The target is the uncharacterized protein SCO4036 from Streptomyces coelicolor.

Target sequence: MIRHLVLFKLNDGVGRDEPRVLAGVEAFRALGGQIEDLRFWECAWNISDRPIAYDFAINSAVDDADALKRYLEHPAHQAGVALWREFATWVIADYEF

Starting minibinder: MELTKKQIAAIMANASFLLDAIDDPSVLKTKTGKKEKKRLMKELGLSEKEYYEFLEAAEQMFI

The two are predicted to dock like this:
Amino acid sequence: MIRHLVLFKLNDGVGRDEPRVLAGVEAFRALGGQIEDLRFWECAWNISDRPIAYDFAINSAVDDADALKRYLEHPAHQAGVALWREFATWVIADYEF
Amino acid sequence: MELTKKQIAAIMANASFLLDAIDDPSVLKTKTGKKEKKRLMKELGLSEKEYYEFLEAAEQMFI
């Protein structure tokens, strides 16, 4: 299986309670029920009060590389990314397990 | 590395091709890849240099 991790950092001055941020969180929380290839889906705000902590995380799992490609190109995922790019940056990690 | 709304829509409509080209740049050297590249350049009004800048920026849509 492949685990797909994403860590998001909100842009300077962006608050978690802004309408655009709430819409972006809602879009990603909905993905677990919209994309059949997702074997595991979890996303949540960071709770750590440390300078090195990012703000929001996705933890997901898919069966293989073909499933990962279908997730990455899925219209619902792309729509969620289009929202998040307006107020955040991110890093990713993909690994087999 | 700003994407316009038109460019985002193009990425969403051409996601399979663009993801293949991002993962393996040799896709753009194939007959099919050259045709799709030229079509997108015309649609988006991009020079060849701007197309490769667009492709690099488009990776941000695949997270």

All structures and outcomes here are predicted by a model, and none has been checked by experiment.

What happens in round 1, when the starting binder, our first baseline, takes glutamate in place of Leu3, leucine in place of Met12 and leucine in place of Ile63?

Prediction: The binder is expected to bind worse, so the baseline stays. Before the change, Leu3 rests on the target's Arg85 and Met12 on its Gln78 and Ala79, while Ile63 nestles among its Phe8, Val81, Trp90 and Ile92. The mutant cannot be placed reliably on the target, and the loss cannot be traced to one mutation.

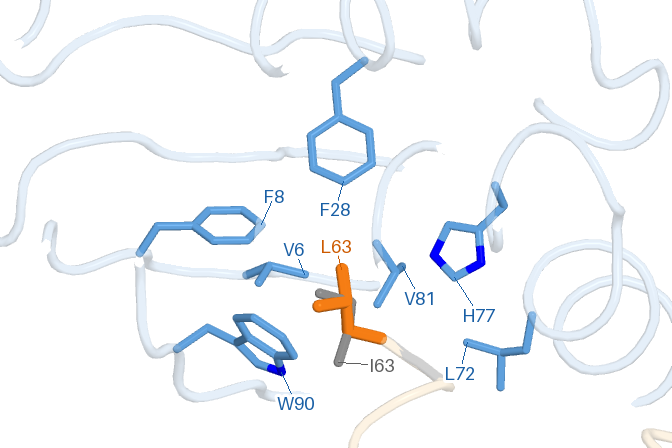
Leucine (orange) in place of Ile63 (gray), with target residues in blue, including Phe8, Val81 and Trp90. Throughout, dashed lines are the polar contacts of just the one model drawn; the text goes by what most predictions agree on, which may be fewer bonds.

How does the binder fare in round 2, with leucine in place of Met61, methionine in place of Phe62 and valine in place of Ile63?

Prediction: This is a predicted loss, and the mutations are dropped. In the baseline, Met61 lies against the target's Val81 and Ala82, and Phe62 against its Leu72 and Gln78. All three replacements remain hydrophobic, so shape may matter here, though there is no dependable model of the new complex to confirm it.

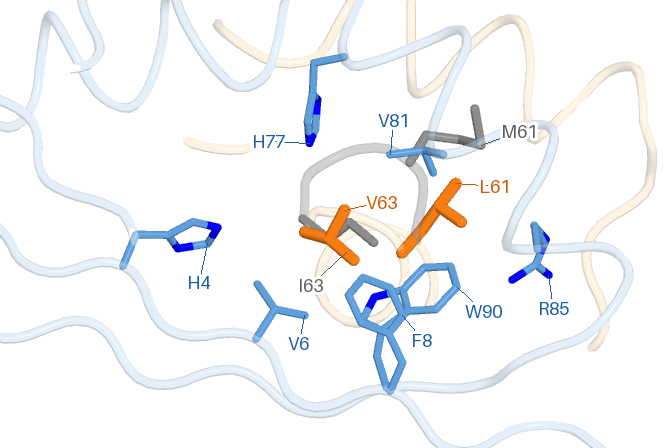
Valine in place of Ile63 and leucine in place of Met61, with target residues including Phe8, Val81 and Trp90.

What does round 3 bring, with lysine in place of Ala15 in the binder's first helix?

Prediction: The mutation is predicted to be harmful and is not kept. Ala15 sits against the target's Glu73, which might seem a natural partner for lysine, yet no clear binding arrangement emerges. The spot may lack room for a long side chain.

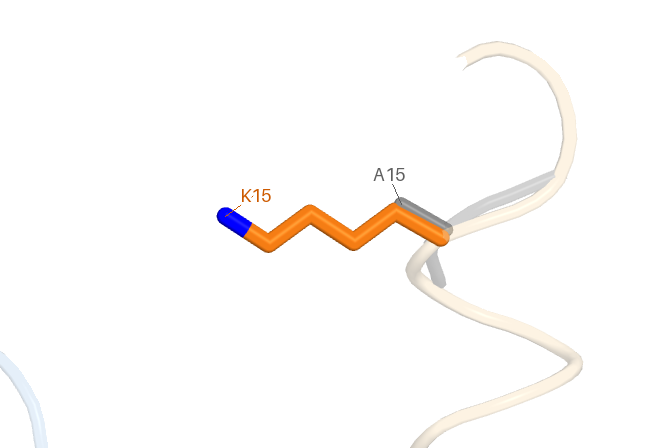
Lysine in place of Ala15, with the old binder laid onto the new pose and no target residue near enough to draw.

What follows in round 4 from giving the binder lysine in place of Ser16, serine in place of Lys31 and lysine in place of Thr32?

Prediction: This design is predicted to bind far better and becomes the baseline. Where Ser16 hydrogen-bonds to the target's Lys69 and Glu73, Lys16 lies against Glu73. The binder's Asp23 gains a salt bridge to Lys69, and its Phe62 reaches Glu73. A positive charge beside that glutamate plausibly helps. Binder positions 31 and 32, in the third helix, make no lasting target contact before or after, but may still contribute.

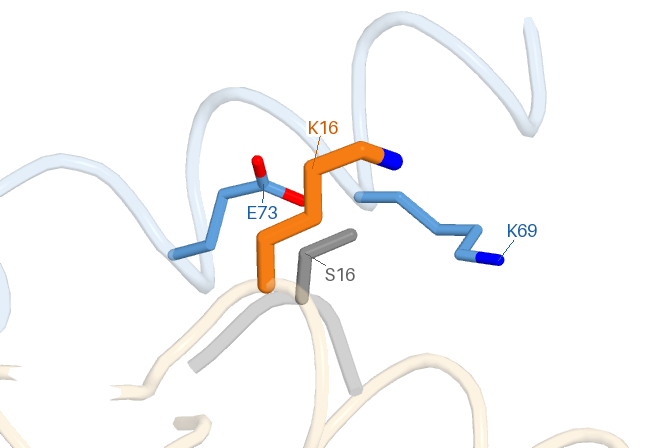
Lysine in place of Ser16, with the target's Lys69 and Glu73.

Does the binder gain or lose in round 5, with asparagine in place of Asp23, leucine in place of Glu43 and tyrosine in place of Met61?

Prediction: A large loss is predicted, and the baseline stands. Asparagine lacks the charge for the salt bridge to the target's Lys69, and tyrosine adds bulk where Met61 meets its Val81 and Ala82. Glu43 has no steady contact to lose. The mutant's placement is uncertain, so these are only possible causes.

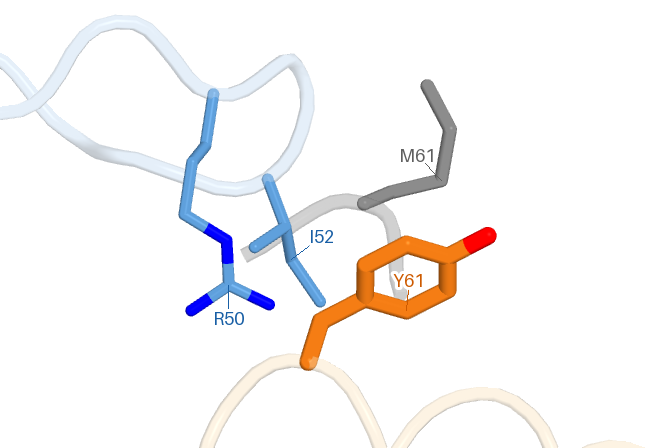
Tyrosine in place of Met61, with the old binder laid onto the new pose and the target's Arg50 and Ile52.

What about round 6, with glutamate in place of Leu3 and valine in place of Phe62, near opposite ends of the binder's chain?

Prediction: The pair is expected to reduce affinity sharply and is discarded. Glutamate could in principle pair with the target's Arg85, but no convincing complex forms. Valine may be too short to cover the target's Leu72, Glu73 and Gln78 as the phenyl ring does, although either mutation could be responsible.

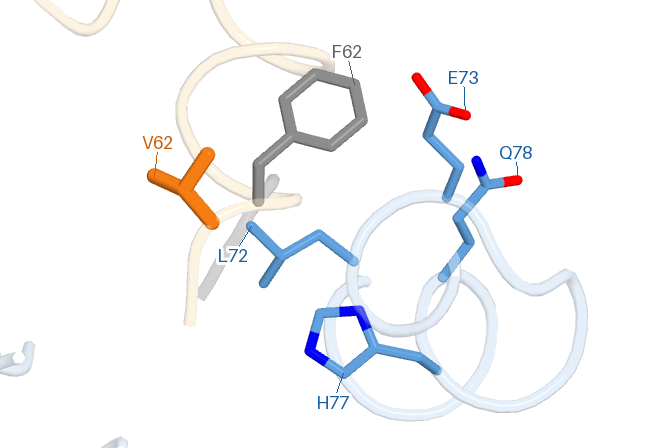
Valine in place of Phe62, with the target's Leu72, Glu73, His77 and Gln78.

In round 7, what does tyrosine in place of Met61, in the binder's fourth helix, do alone?

Prediction: It is predicted to be very harmful, so methionine stays. Met61 touches the target's Val81 and Ala82 and makes a backbone hydrogen bond with its Gln78, whereas the mutant finds no reliable position. A rigid ring probably fits poorly here, which could be enough to explain round 5.

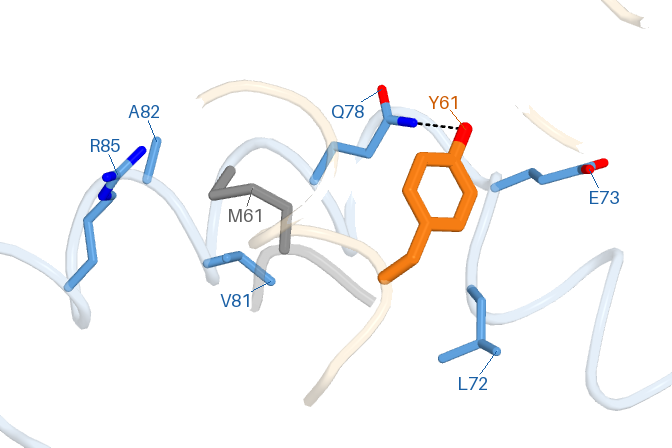
Tyrosine in place of Met61, with target residues including Gln78, Val81 and Ala82.

How does the binder respond in round 8 to glutamine in place of Leu19 and leucine in place of Phe62?

Prediction: It is predicted to bind far worse, and neither mutation is kept. Leu19, in the first helix, touches the target's Lys69 and shares its Leu72 with Phe62. Making one residue polar and the other smaller may weaken this hydrophobic cluster, but the new contacts cannot be modelled with confidence.

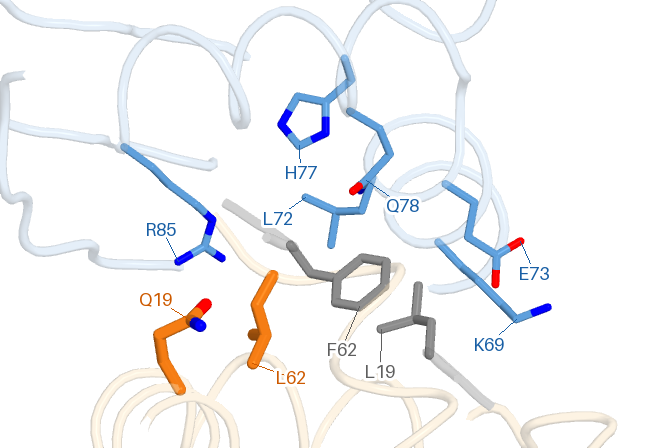
Leucine in place of Phe62 and glutamine in place of Leu19, with target residues including Lys69, Leu72 and Gln78.

What comes of round 9, with valine in place of Ile8 in the binder's first helix?

Prediction: The mutation is expected to enhance affinity and joins the baseline. Valine, one carbon smaller, leans on the target's Arg85 as isoleucine does, while the binder's Phe62 loses touch with the target's Glu73. These contacts do not explain the gain.

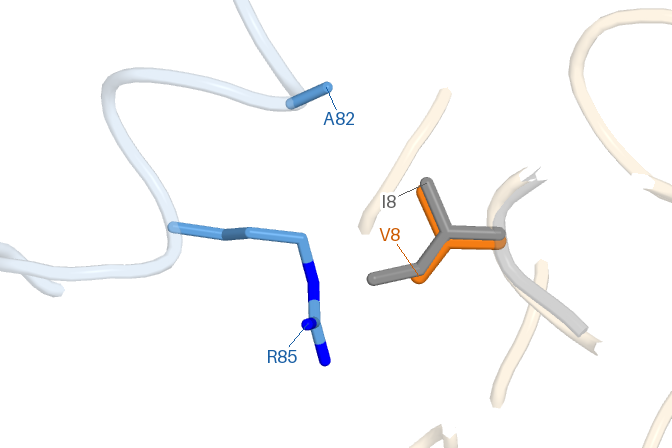
Valine in place of Ile8, with the target's Ala82 and Arg85.

Where does round 10 take the binder, with glutamine in place of Leu3, asparagine in place of Met12 and phenylalanine in place of Asp23?

Prediction: The result is a large predicted loss, leaving the baseline unchanged. Gln3 adds a hydrogen bond to the target's Arg85, and Phe23 spreads over its Leu68, Lys69 and Leu72. However, the salt bridge to Lys69 disappears, and the binder's Val8, Asn12 and Lys16 no longer reach the target's Arg85, Ala79 and Glu73, respectively. The lost charge pair may outweigh the new contacts, though its effect is not isolated.

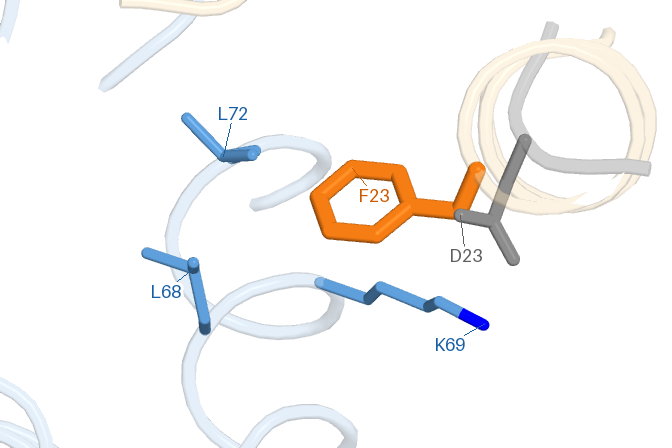
Phenylalanine in place of Asp23, with the target's Leu68, Lys69 and Leu72.

What is the effect in round 11 of alanine in place of Met12 in the binder's first helix?

Prediction: It is predicted to be harmless but no real help, so the baseline stays. Ala12 still touches the target's Gln78 but not Ala79, and the binder's Ala15 loses Gln78. New contacts may compensate, as the binder's Val8 reaches the target's Ala82 and Met61 reaches its Arg85.

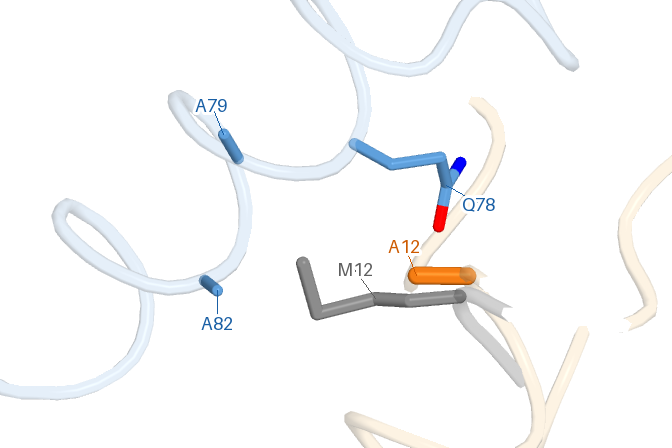
Alanine in place of Met12, with the target's Gln78, Ala79 and Ala82.

And in round 12, with threonine in place of Ile11 alongside alanine in place of Met12 on the binder?

Prediction: There is a slight predicted gain, and both mutations enter the baseline. Contacts shift as in round 11, with an added backbone hydrogen bond between the binder's Gln60 and the target's Trp90. That comparison points to threonine, but like isoleucine it only grazes the target's Gln78, so any benefit is probably indirect.

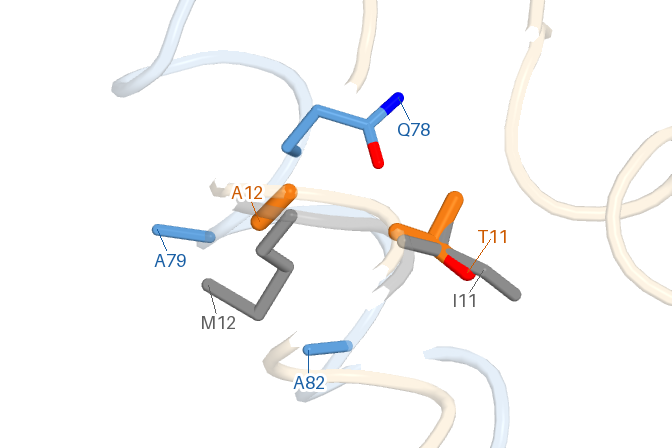
Alanine in place of Met12 and threonine in place of Ile11, with the target's Gln78, Ala79 and Ala82.

How does round 13 turn out, when the binder has arginine in place of Lys16 and isoleucine in place of Met61?

Prediction: The pair is expected to reduce affinity greatly and is dropped. Arg16 forms salt bridges with the target's Asp66 and Glu73. Ile61, however, touches only the target's Trp90, giving up Val81, Ala82, Arg85 and the backbone bond with Gln78. The binder's Leu3, Val8 and Ala12 also lose contacts. Branched isoleucine may fit poorly where methionine lies, though arginine could share the blame.

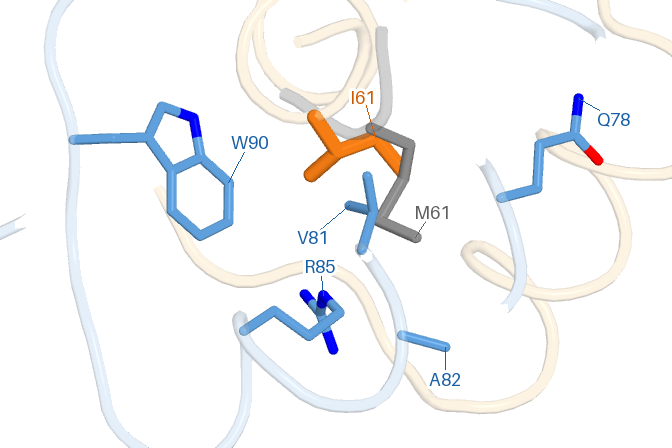
Isoleucine in place of Met61, with target residues including Val81, Ala82 and Trp90.

What does round 14 yield, with isoleucine in place of Thr11 and tyrosine in place of Met61 on the binder?

Prediction: Binding is predicted to be far worse, and the baseline holds. Thr11 hardly meets the target, and no trustworthy complex emerges for the mutant. Given round 7, tyrosine is the likelier cause.

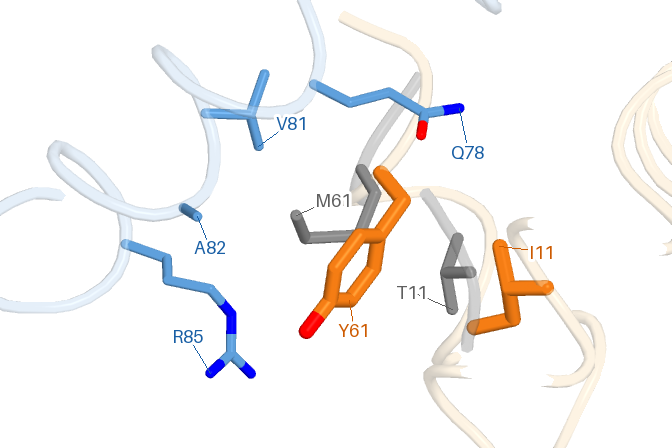
Tyrosine in place of Met61 and isoleucine in place of Thr11, with the target's Gln78, Val81, Ala82 and Arg85.

What if, in round 15, the binder carries tyrosine in place of Ala12 and serine in place of Met61?

Prediction: The combination is predicted to be very harmful and is set aside. Serine may be too small and polar to cover the target's Val81 and Ala82, and tyrosine may crowd its Gln78. The binder's position is too uncertain to tell.

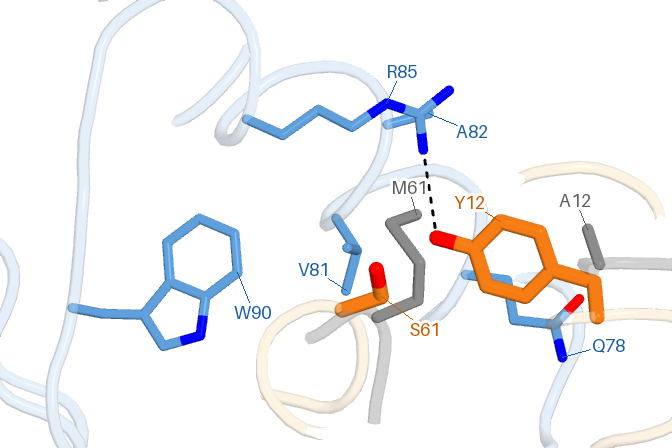
Serine in place of Met61 and tyrosine in place of Ala12, with target residues including Gln78, Val81 and Ala82.

How does the binder do in round 16, with serine in place of Lys32 and tyrosine in place of Met61?

Prediction: A large loss is expected, so the baseline remains. Lys32 has no stable target contact, and the mutant has no well-defined binding mode. Suspicion again falls on the tyrosine.

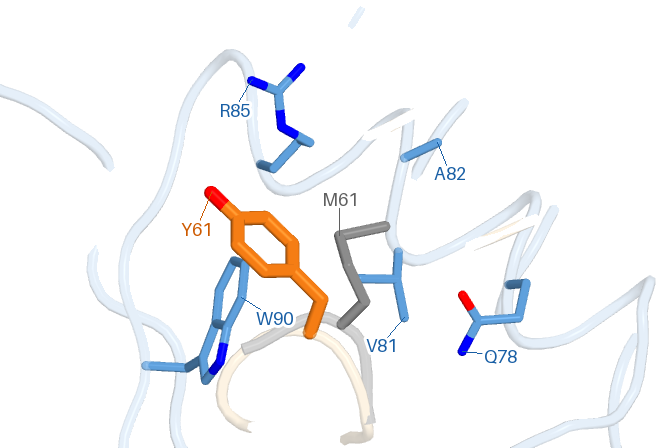
Tyrosine in place of Met61, with target residues including Val81, Ala82 and Arg85.

The best design is that of round 12, which differs from the start by Val8, Thr11, Ala12, Lys16, Ser31 and Lys32. It is predicted to bind far better than the start, and its interface is modelled with moderate confidence.

Final sequence: MELTKKQVAATAANAKFLLDAIDDPSVLKTSKGKKEKKRLMKELGLSEKEYYEFLEAAEQMFI

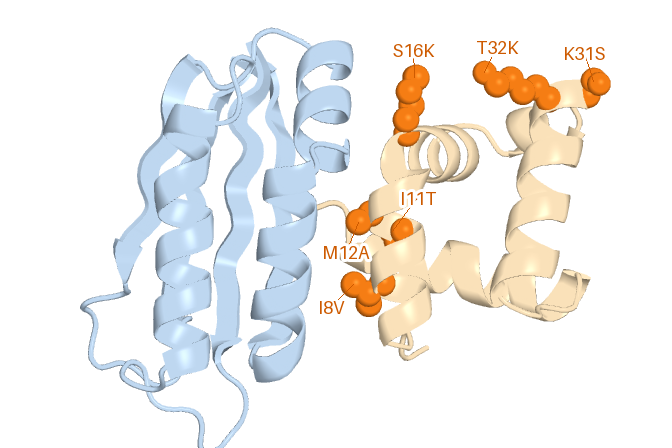
The final complex, with the target pale blue, the binder pale orange and side chains that differ from the start as orange spheres.

For this target, the predictions favor a hydrophobic C-terminal end on the binder: Met61 on the target's Val81, Ala82 and Arg85, Phe62 on its Leu72 and Gln78, and Ile63 among its Phe8, Val81, Trp90 and Ile92. Along the binder's first helix, they favor small side chains at 8 and 15, with alanine sufficient at 12. They also favor Lys16 beside the target's Glu73, Leu19 on its Leu72, and Asp20 and Asp23 paired with its Lys69, although none of these four is varied alone.

The clearest things to avoid are tyrosine at binder position 61 and lysine at 15, each predicted to be harmful by itself. Every combination that changes binder position 3, 19, 23, 61, 62 or 63 is also a predicted loss, even when it adds salt bridges or hydrophobic contacts.